# Antibody variants against a RinA family phage transcriptional regulator

The antibody Fv covered a largely helical surface on a RinA family phage transcriptional regulator from Lactobacillales. This surface mixed exposed methionines and aromatic rings with acidic and basic side chains. Structures and outcomes were computed, not measured, so each verdict on binding is a prediction from a modelled interface.

Target sequence: MADNIDHLLTDYFTGKLDVDIKMRKLELSYHSNDDENIGGGRMQNNVVRGAEITMQKLDDDYMLMRLTYIKEVIGMMFDTQTETVQKIIQERYGRKKSWLAVSMIVHIDERSARERRDEFKALIKSPLEAV

Starting antibody: VH: QVQLVQSGAEVKKPGSSVKVSCKASGYTFDNYYVSWVRQAPGQGLEYLGIILPILGIVNYNEKFKGRVTITADKSTSTAYMELSSLRSEDTAVYYCAREELAGLADPEDSNVWGQGTMVTVSS VL: DVVMTQSPLSLPVTLGQPASISCRSSQSLRKFGGDDQLYWFQQRPGQSPRRLIYKVSNRDSGVPDRFSGSGSGTDFTLKISRVEAEDVGVYYCMQSVKRPGTFGQGTKLEIK

This is the structural model for those sequences.
Amino acid sequence: MADNIDHLLTDYFTGKLDVDIKMRKLELSYHSNDDENIGGGRMQNNVVRGAEITMQKLDDDYMLMRLTYIKEVIGMMFDTQTETVQKIIQERYGRKKSWLAVSMIVHIDERSARERRDEFKALIKSPLEAV
Amino acid sequence: QVQLVQSGAEVKKPGSSVKVSCKASGYTFDNYYVSWVRQAPGQGLEYLGIILPILGIVNYNEKFKGRVTITADKSTSTAYMELSSLRSEDTAVYYCAREELAGLADPEDSNVWGQGTMVTVSS
Amino acid sequence: DVVMTQSPLSLPVTLGQPASISCRSSQSLRKFGGDDQLYWFQQRPGQSPRRLIYKVSNRDSGVPDRFSGSGSGTDFTLKISRVEAEDVGVYYCMQSVKRPGTFGQGTKLEIK
Repeated sequence: MADNIDHLLTDYFTGKLDVDIKMRKLELSYHSNDDENIGGGRMQNNVVRGAEITMQKLDDDYMLMRLTYIKEVIGMMFDTQTETVQKIIQERYGRKKSWLAVSMIVHIDERSARERRDEFKALIKSPLEAV
Repeated sequence: QVQLVQSGAEVKKPGSSVKVSCKASGYTFDNYYVSWVRQAPGQGLEYLGIILPILGIVNYNEKFKGRVTITADKSTSTAYMELSSLRSEDTAVYYCAREELAGLADPEDSNVWGQGTMVTVSS
Repeated sequence: DVVMTQSPLSLPVTLGQPASISCRSSQSLRKFGGDDQLYWFQQRPGQSPRRLIYKVSNRDSGVPDRFSGSGSGTDFTLKISRVEAEDVGVYYCMQSVKRPGTFGQGTKLEIK
């Protein structure tokens, strides 16, 4: 069964994570000017402060920060890997290749390719849980 | 106001080490990258590495393999760069800089640089 | 490694005239469904560098609108529509498709 880390890797390498980040930014930018009294702490004057409001909301948004951290963790940890491991991960998650196809591309038997993928998953698990 | 303040200039002998500090203020230190860049006299800019303090993840420029160590102390909002086995070619100004995470809004001041630290390596 | 090549390396310009700086990368700066990871920096004499442009074409806060960036893939350009005396300095492109990034060699802009 795919686990949560498999889903995050698929989202990263297919480009879906980047789309999700862009969509969340757009959602946060879309905002009613007259809805300033919700909870008694609404903002005043929307025109002059529109850019500042947008930046503050984006920086404070848990979902956007979480997506961003996931992207940065996967990206930085992936960049430390050997070319062979990078190819395994890209083909498995970005192009959704079978393990047989991955093994043929990287010239490593299926078990060894899965083991290197599993090592990468283990490497990113703790940083991703720390978000 | 966002600020990065670096430790003072150093004069070192070949074969020794230098550790430069970069004290951050005015922002949430954990949430931004800190990068280290150097510039030899009359030369261009060159990265040494980059750290994400919230996670402690560091990526190094391969050119400095084994000689550079980058760390961060979240409790003091301070990043450190240590360069060992110094040579005369390591004479440069060393900068720290803040870099944003990919998901931040189009920020007005997300890239901020320290004042630079001159490190001179001479016999 | 990603190699960044700037042209020209020296750029004398008459005040009020346009300037253009080219940057070419050895590989695509597009990272998995994302924007091109190309940045422009300015270093005035005796100062720390500062970022002017992020992700090809977005100006940082406080950067005059006479500065503009363009390009995609491997070819990028920084333009200054009307050079002012305060624009003297060295300009660098930088990639961050792989972190830490790589700077170009720099382009020294001078008033002639």

Antibody residues are marked HC (heavy chain) or LC (light chain) and numbered sequentially along each chain; unmarked residues belong to the target. Each variant was made from, and compared with, the best design so far, called the parent sequence.

Variant 1. The mutation was LC lysine 31 to phenylalanine, in CDR-L1, where the lysine formed a salt bridge with Asp79. Predicted affinity fell, and the parent sequence was kept. The variant could not be placed reliably, but the likely cost was the charge pair, which a neutral ring cannot supply.

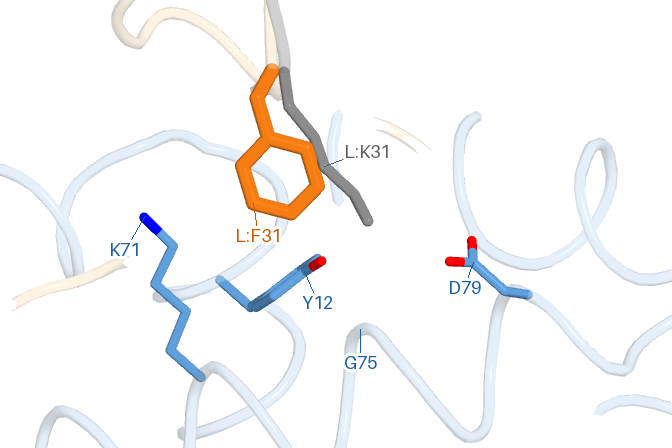
LC lysine 31 to phenylalanine is shown with the old side chain gray, the new one orange, and target residues Tyr12, Lys71, Gly75 and Asp79 blue. Dashes in these pictures mark polar contacts in a single prediction; a bond that most other predictions lack is treated as absent in the text.

Variant 2. HC leucine 101 to serine changed a CDR-H3 residue that lay against Thr68 and Glu72. The variant scored far below the parent sequence and was dropped. Its binding geometry was uncertain, though a small polar serine probably left bare the surface that leucine had covered.

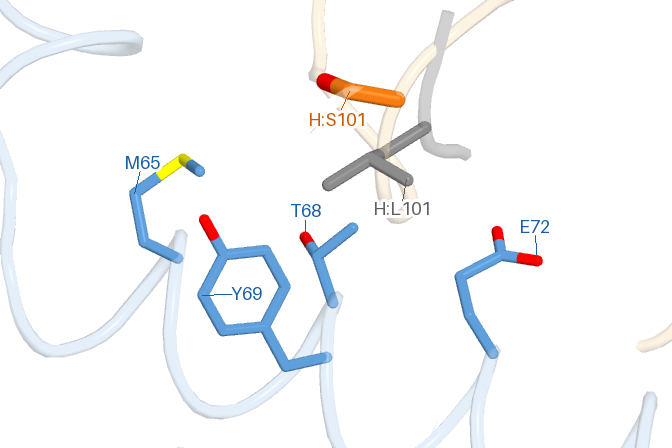
HC leucine 101 to serine is overlaid on the parent pose beside Met65, Thr68, Tyr69 and Glu72.

Variant 3. HC glycine 103 to serine added a side chain where CDR-H3 only grazed Ile21, Lys25, Leu64 and Thr68. The ranking hardly moved, so the parent sequence stayed. Serine contacted Ile21 and made a backbone hydrogen bond to Lys25, while HC Leu104 reached Leu64. These gains may have been offset, since HC Ala102 lost Lys71 and LC Asp35 lost its salt bridge with Lys22.

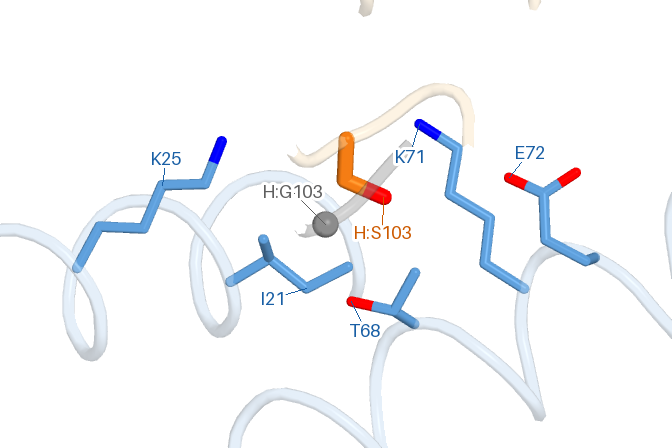
HC glycine 103 to serine appears among Ile21, Lys25, Thr68, Lys71 and Glu72.

Variant 4. HC alanine 102 to valine enlarged a CDR-H3 residue that touched Lys71 and hydrogen-bonded through its backbone to Glu72. The calculation strongly disfavored it, and alanine was retained. No dependable pose emerged; one possibility is that branching so near the backbone crowded the loop's approach to Glu72.

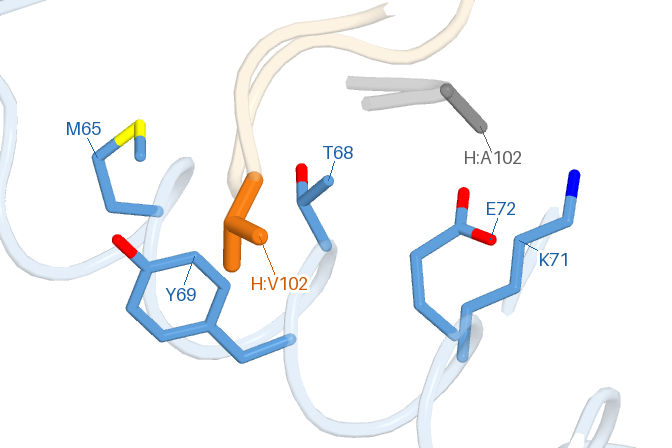
HC alanine 102 to valine is superimposed on the parent pose near Thr68, Lys71 and Glu72.

Variant 5. HC asparagine 59 to methionine, in CDR-H2, came with HC alanine 105 to aspartate, in CDR-H3. The asparagine rested on Met76 and hydrogen-bonded to its backbone, and the alanine touched Leu58. The pair ranked lower and was set aside, with its contacts unresolved. Either mutation could have been responsible: a methionine side chain cannot donate that hydrogen bond, and a carboxylate is a poor neighbour for leucine.

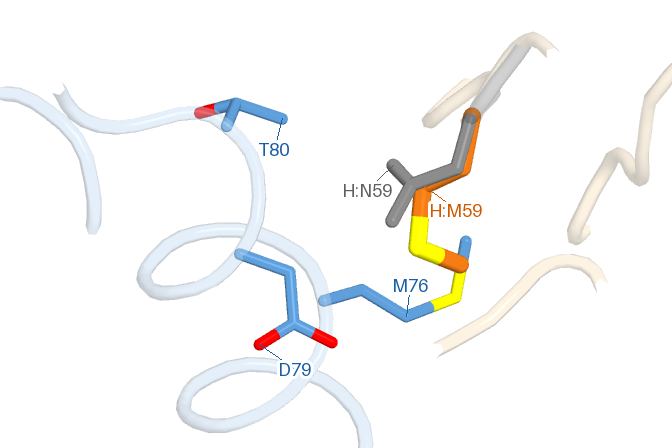
HC asparagine 59 to methionine is overlaid on the parent pose near Met76, Asp79 and Thr80.

Variant 6. LC lysine 31 to aspartate was combined with LC arginine 99 to serine, in CDR-L3. The original residues formed salt bridges with Asp79 and Glu72, respectively. Predicted affinity fell sharply, and neither mutation was kept. The pose was unreliable, but removing two positive charges and adding a negative one probably suited this acidic patch badly.

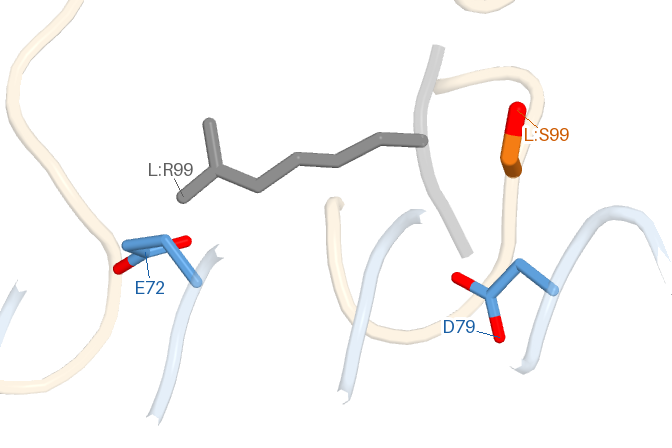
LC arginine 99 to serine is placed on the parent pose with Glu72 and Asp79.

Variant 7. HC alanine 105 to leucine altered the contact with Leu58, while LC aspartate 35 to threonine replaced the CDR-L1 salt-bridge partner of Lys22. Together they scored below the parent sequence, which stood. Without a trustworthy structure, possible crowding by leucine could not be separated from the effects of replacing the aspartate.

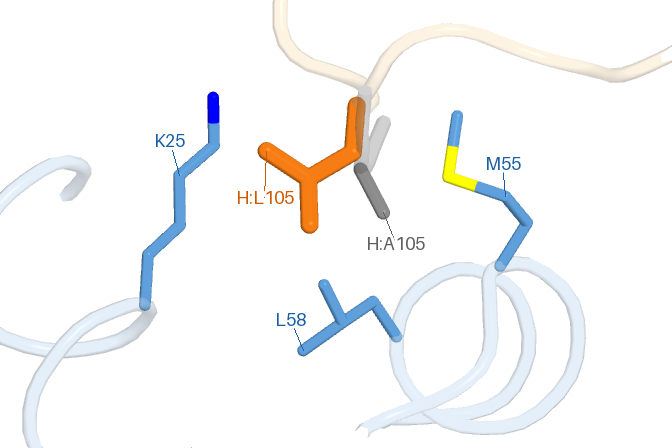
HC alanine 105 to leucine is drawn with Lys25, Met55 and Leu58.

Variant 8. HC leucine 55 to valine shortened a CDR-H2 side chain that leaned on Val73. Predicted affinity rose greatly, and this became the parent sequence. Valine lay against Tyr69 instead, and contacts appeared between HC Ile57 and Pro127, HC Asp106 and Met55, and LC Lys98 and Asp79, although the bridge from LC Asp35 to Lys22 was lost. Such scattered changes suggest that the smaller residue let the whole antibody settle differently.

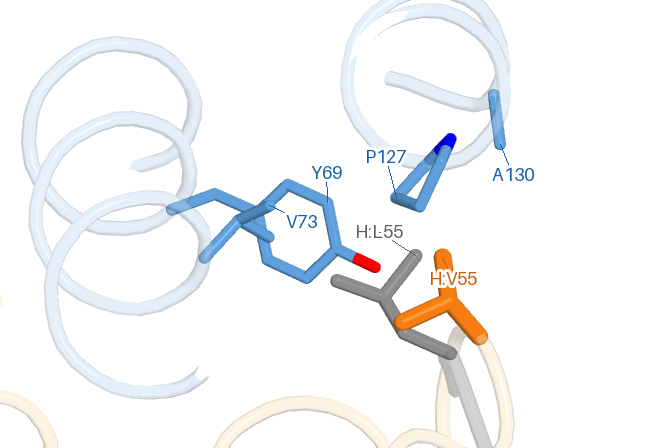
HC leucine 55 to valine is shown among Tyr69, Val73, Pro127 and Ala130.

Variant 9. CDR-H3 received HC glycine 103 to alanine and HC aspartate 109 to serine. The glycine backbone now hydrogen-bonded to Thr68, whereas the aspartate had no lasting target contact. The variant ranked higher, and both mutations were carried forward. The alanine backbone bonded to Lys25, HC Leu104 gained Leu64, HC Ala102 lost Lys71, and the serine found no consistent partner. Variant 3 had shown similar shifts without benefit, so contacts alone did not explain the result. A stiffer loop or the removal of a negative charge may have helped.

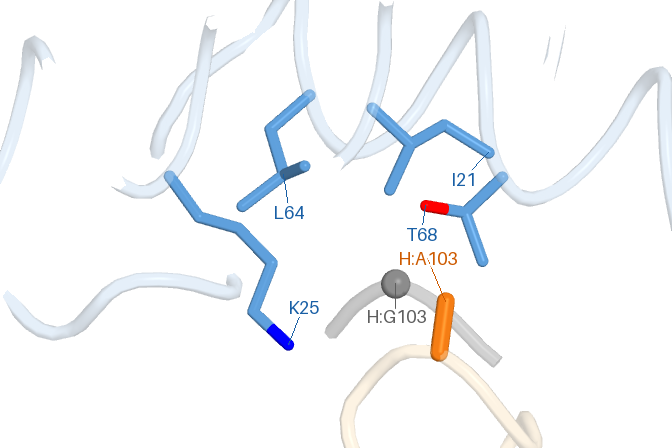
HC glycine 103 to alanine appears beside Ile21, Lys25, Leu64 and Thr68.

Variant 10. HC glutamate 100 to aspartate accompanied HC leucine 104 to isoleucine, both in CDR-H3. The glutamate made no persistent target contact, while the leucine nestled against Leu64, Met65 and Thr68. This combination ranked far lower and was discarded. Isoleucine kept only Met65; HC Pro107 gained Met55, and LC Lys98 lost Asp79. Moving the side-chain branch may have spoiled the fit, though the shorter acid could also have reshaped the loop.

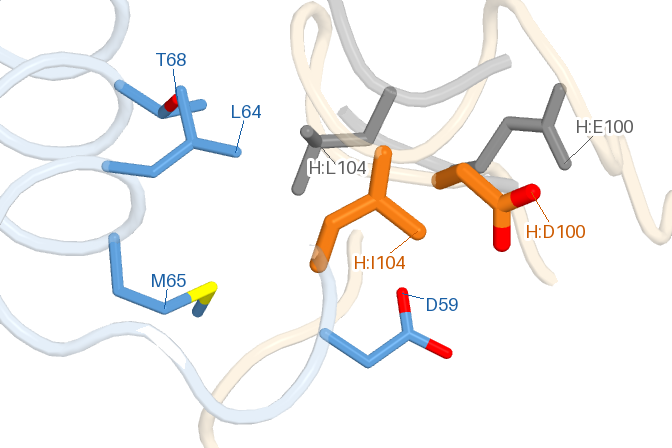
HC leucine 104 to isoleucine and HC glutamate 100 to aspartate are drawn with Asp59, Leu64, Met65 and Thr68.

Variant 11. HC asparagine 59 to phenylalanine replaced the amide that touched Met76 and bonded to its backbone. It was heavily disfavored by the calculation and was not adopted. The ring still met Met76, but without the hydrogen bond. HC Ile57 lost Val73, and LC Lys98 exchanged its packing against Asp79 for a hydrogen bond to that residue's backbone. With variant 5, this suggested that the position needed a compact hydrogen-bond donor more than nonpolar bulk.

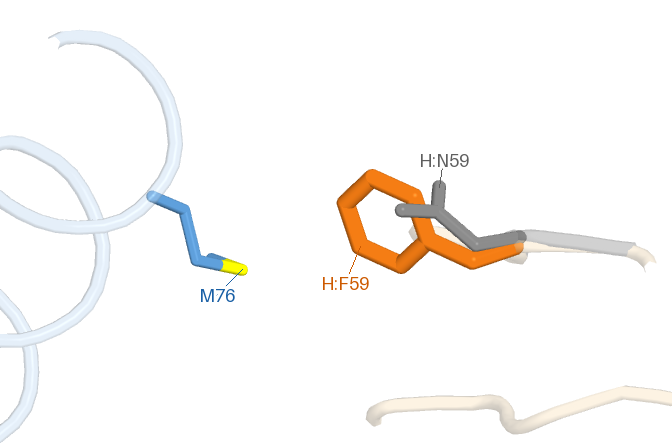
HC asparagine 59 to phenylalanine is shown at Met76, with the parent antibody overlaid on the new pose.

Variant 12. HC asparagine 31 to tyrosine, in CDR-H1, was paired with LC glycine 34 to histidine, in CDR-L1. The asparagine touched Met65 and hydrogen-bonded to Tyr69, and the glycine just brushed Asp18. Predicted affinity fell, leaving the parent sequence in place. Tyrosine contacted Met65 and Tyr69, histidine touched and hydrogen-bonded to Asp18, HC Val55 reached Val73, and HC Leu104 reached Leu58. The added contacts did not explain the decline; losing asparagine's hydrogen bond may have outweighed them.

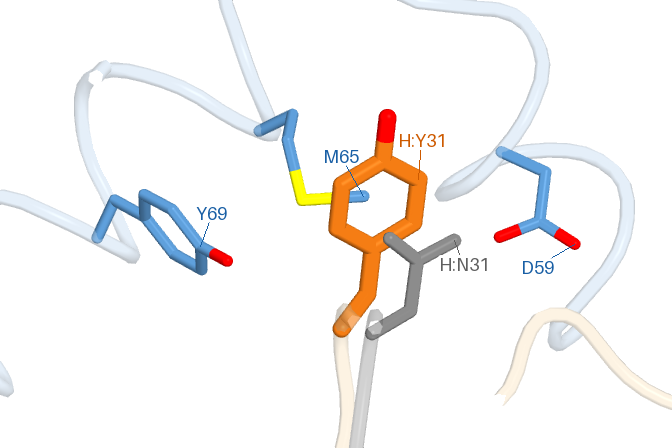
HC asparagine 31 to tyrosine appears with Asp59, Met65 and Tyr69.

Variant 13. The mutations were HC isoleucine 57 to tyrosine, in CDR-H2, and LC phenylalanine 32 to threonine, in CDR-L1. Isoleucine sat among Val73, Met76, Met77 and Pro127, and phenylalanine against Tyr12, Phe13 and Gln90. The variant scored far below the parent sequence and went no further. Tyrosine merely skimmed Met77, and threonine scarcely reached Tyr12. HC Asn59 also lost its hold on Met76, and LC Lys31 its bridge to Asp79. Both patches apparently lost a well-fitting hydrophobic partner, but their shares of the penalty were unknown.

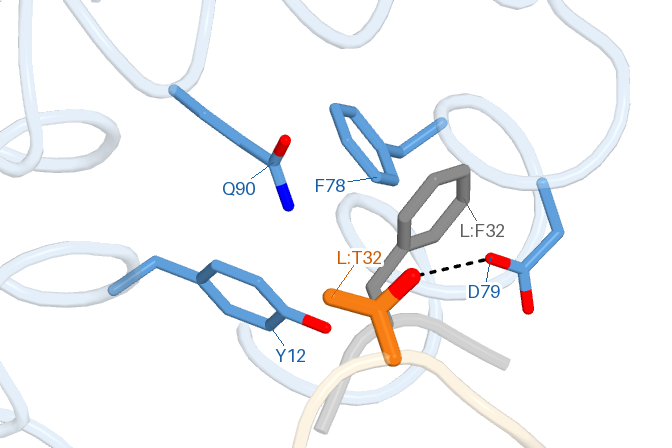
LC phenylalanine 32 to threonine is shown near Tyr12, Phe78, Asp79 and Gln90, with the parent antibody overlaid on the new pose.

Variant 14. HC aspartate 30 to threonine, in CDR-H1, came with HC isoleucine 54 to glutamine, in CDR-H2. The aspartate lightly touched Tyr69, and the isoleucine packed against it. The calculation favored the pair, which entered the parent sequence. Threonine made a backbone hydrogen bond to Tyr69, glutamine preserved the packing, and HC Val55 gained Ala130. A better fit around Tyr69 was a plausible cause, though neither mutation was tested alone.

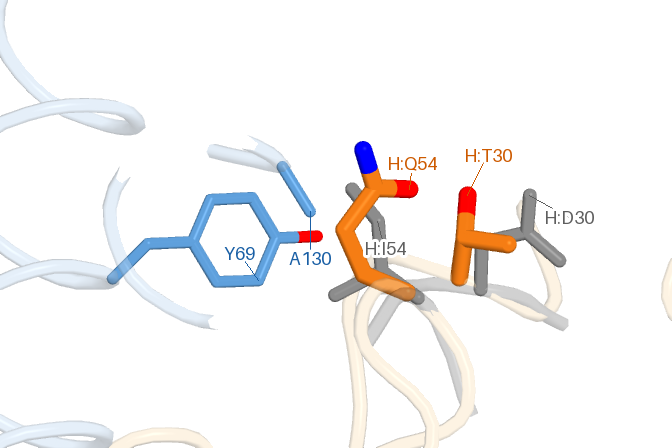
HC isoleucine 54 to glutamine and HC aspartate 30 to threonine are drawn with Tyr69 and Ala130.

Variant 15. HC leucine 101 to methionine changed the CDR-H3 residue now lying across Thr68, Tyr69 and Glu72. Predicted affinity was essentially unchanged, and leucine stayed. Methionine covered the same residues, although HC Val55 lost Ala130. A flexible nonpolar chain of similar size apparently did the same job.

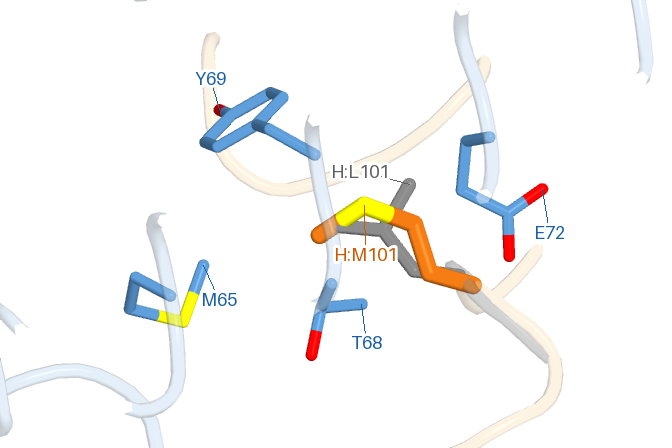
HC leucine 101 to methionine appears beside Met65, Thr68, Tyr69 and Glu72.

Variant 16. HC leucine 101 to tyrosine put a ring where leucine met Thr68, Tyr69 and Glu72. It ranked about level with the parent sequence, which was retained. Tyrosine kept those contacts and added Met65, but HC Thr30 and HC Asn31 lost hydrogen bonds to Tyr69, and HC Val55 lost Ala130. The extra packing probably balanced the disturbance nearby.

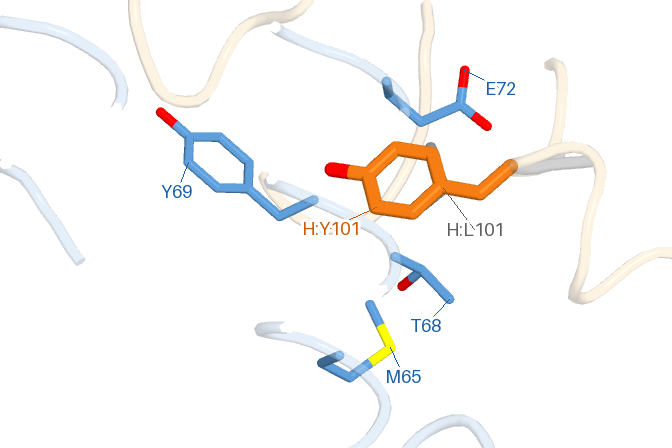
HC leucine 101 to tyrosine is shown against Met65, Thr68, Tyr69 and Glu72.

The best design overall was variant 14, whose predicted affinity was far above that of the start and whose interface was modelled with confidence. It carried five HC mutations: aspartate 30 to threonine, isoleucine 54 to glutamine, leucine 55 to valine, glycine 103 to alanine and aspartate 109 to serine.

Final antibody: VH: QVQLVQSGAEVKKPGSSVKVSCKASGYTFTNYYVSWVRQAPGQGLEYLGIILPQVGIVNYNEKFKGRVTITADKSTSTAYMELSSLRSEDTAVYYCAREELAALADPESSNVWGQGTMVTVSS VL: DVVMTQSPLSLPVTLGQPASISCRSSQSLRKFGGDDQLYWFQQRPGQSPRRLIYKVSNRDSGVPDRFSGSGSGTDFTLKISRVEAEDVGVYYCMQSVKRPGTFGQGTKLEIK

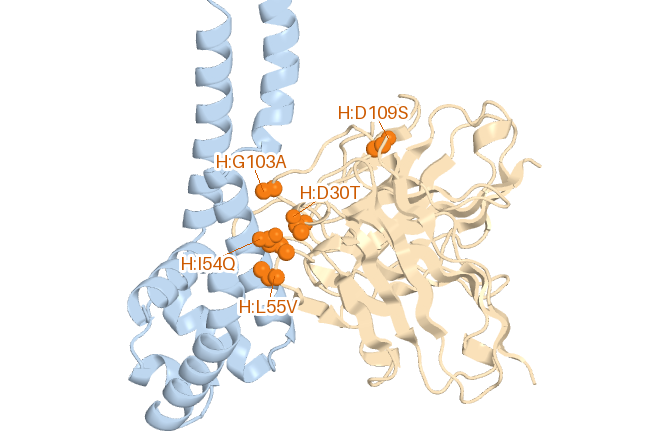
The final complex is shown with the target pale blue, the antibody pale orange, and side chains that differ from the start as orange spheres.

The predictions favored a binder that combined polar anchors with close packing along the helical stretch from Leu64 to Asp79. Glu72 was held by LC Arg99, HC Tyr33 and the backbone of HC Ala102. Tyr69 was surrounded by HC Thr30, HC Asn31, HC Leu52, HC Gln54 and HC Leu101. Single mutations supported valine over leucine at HC 55, a small alanine at HC 102, a hydrogen-bonding asparagine at HC 59 and lysine over phenylalanine at LC 31. HC 101 called for a sizeable, largely nonpolar side chain, with leucine, methionine and tyrosine ranking alike. Paired mutations gave less direct support for aliphatic HC Ile57 and HC Leu104, aromatic LC Phe32 and positive LC Arg99.

The calculations argued against removing positive charge near Glu72 and Asp79, shrinking HC 101 to serine, branching HC 102, or trading a hydrogen-bonding asparagine for bulk. Additional contacts did not by themselves raise predicted affinity.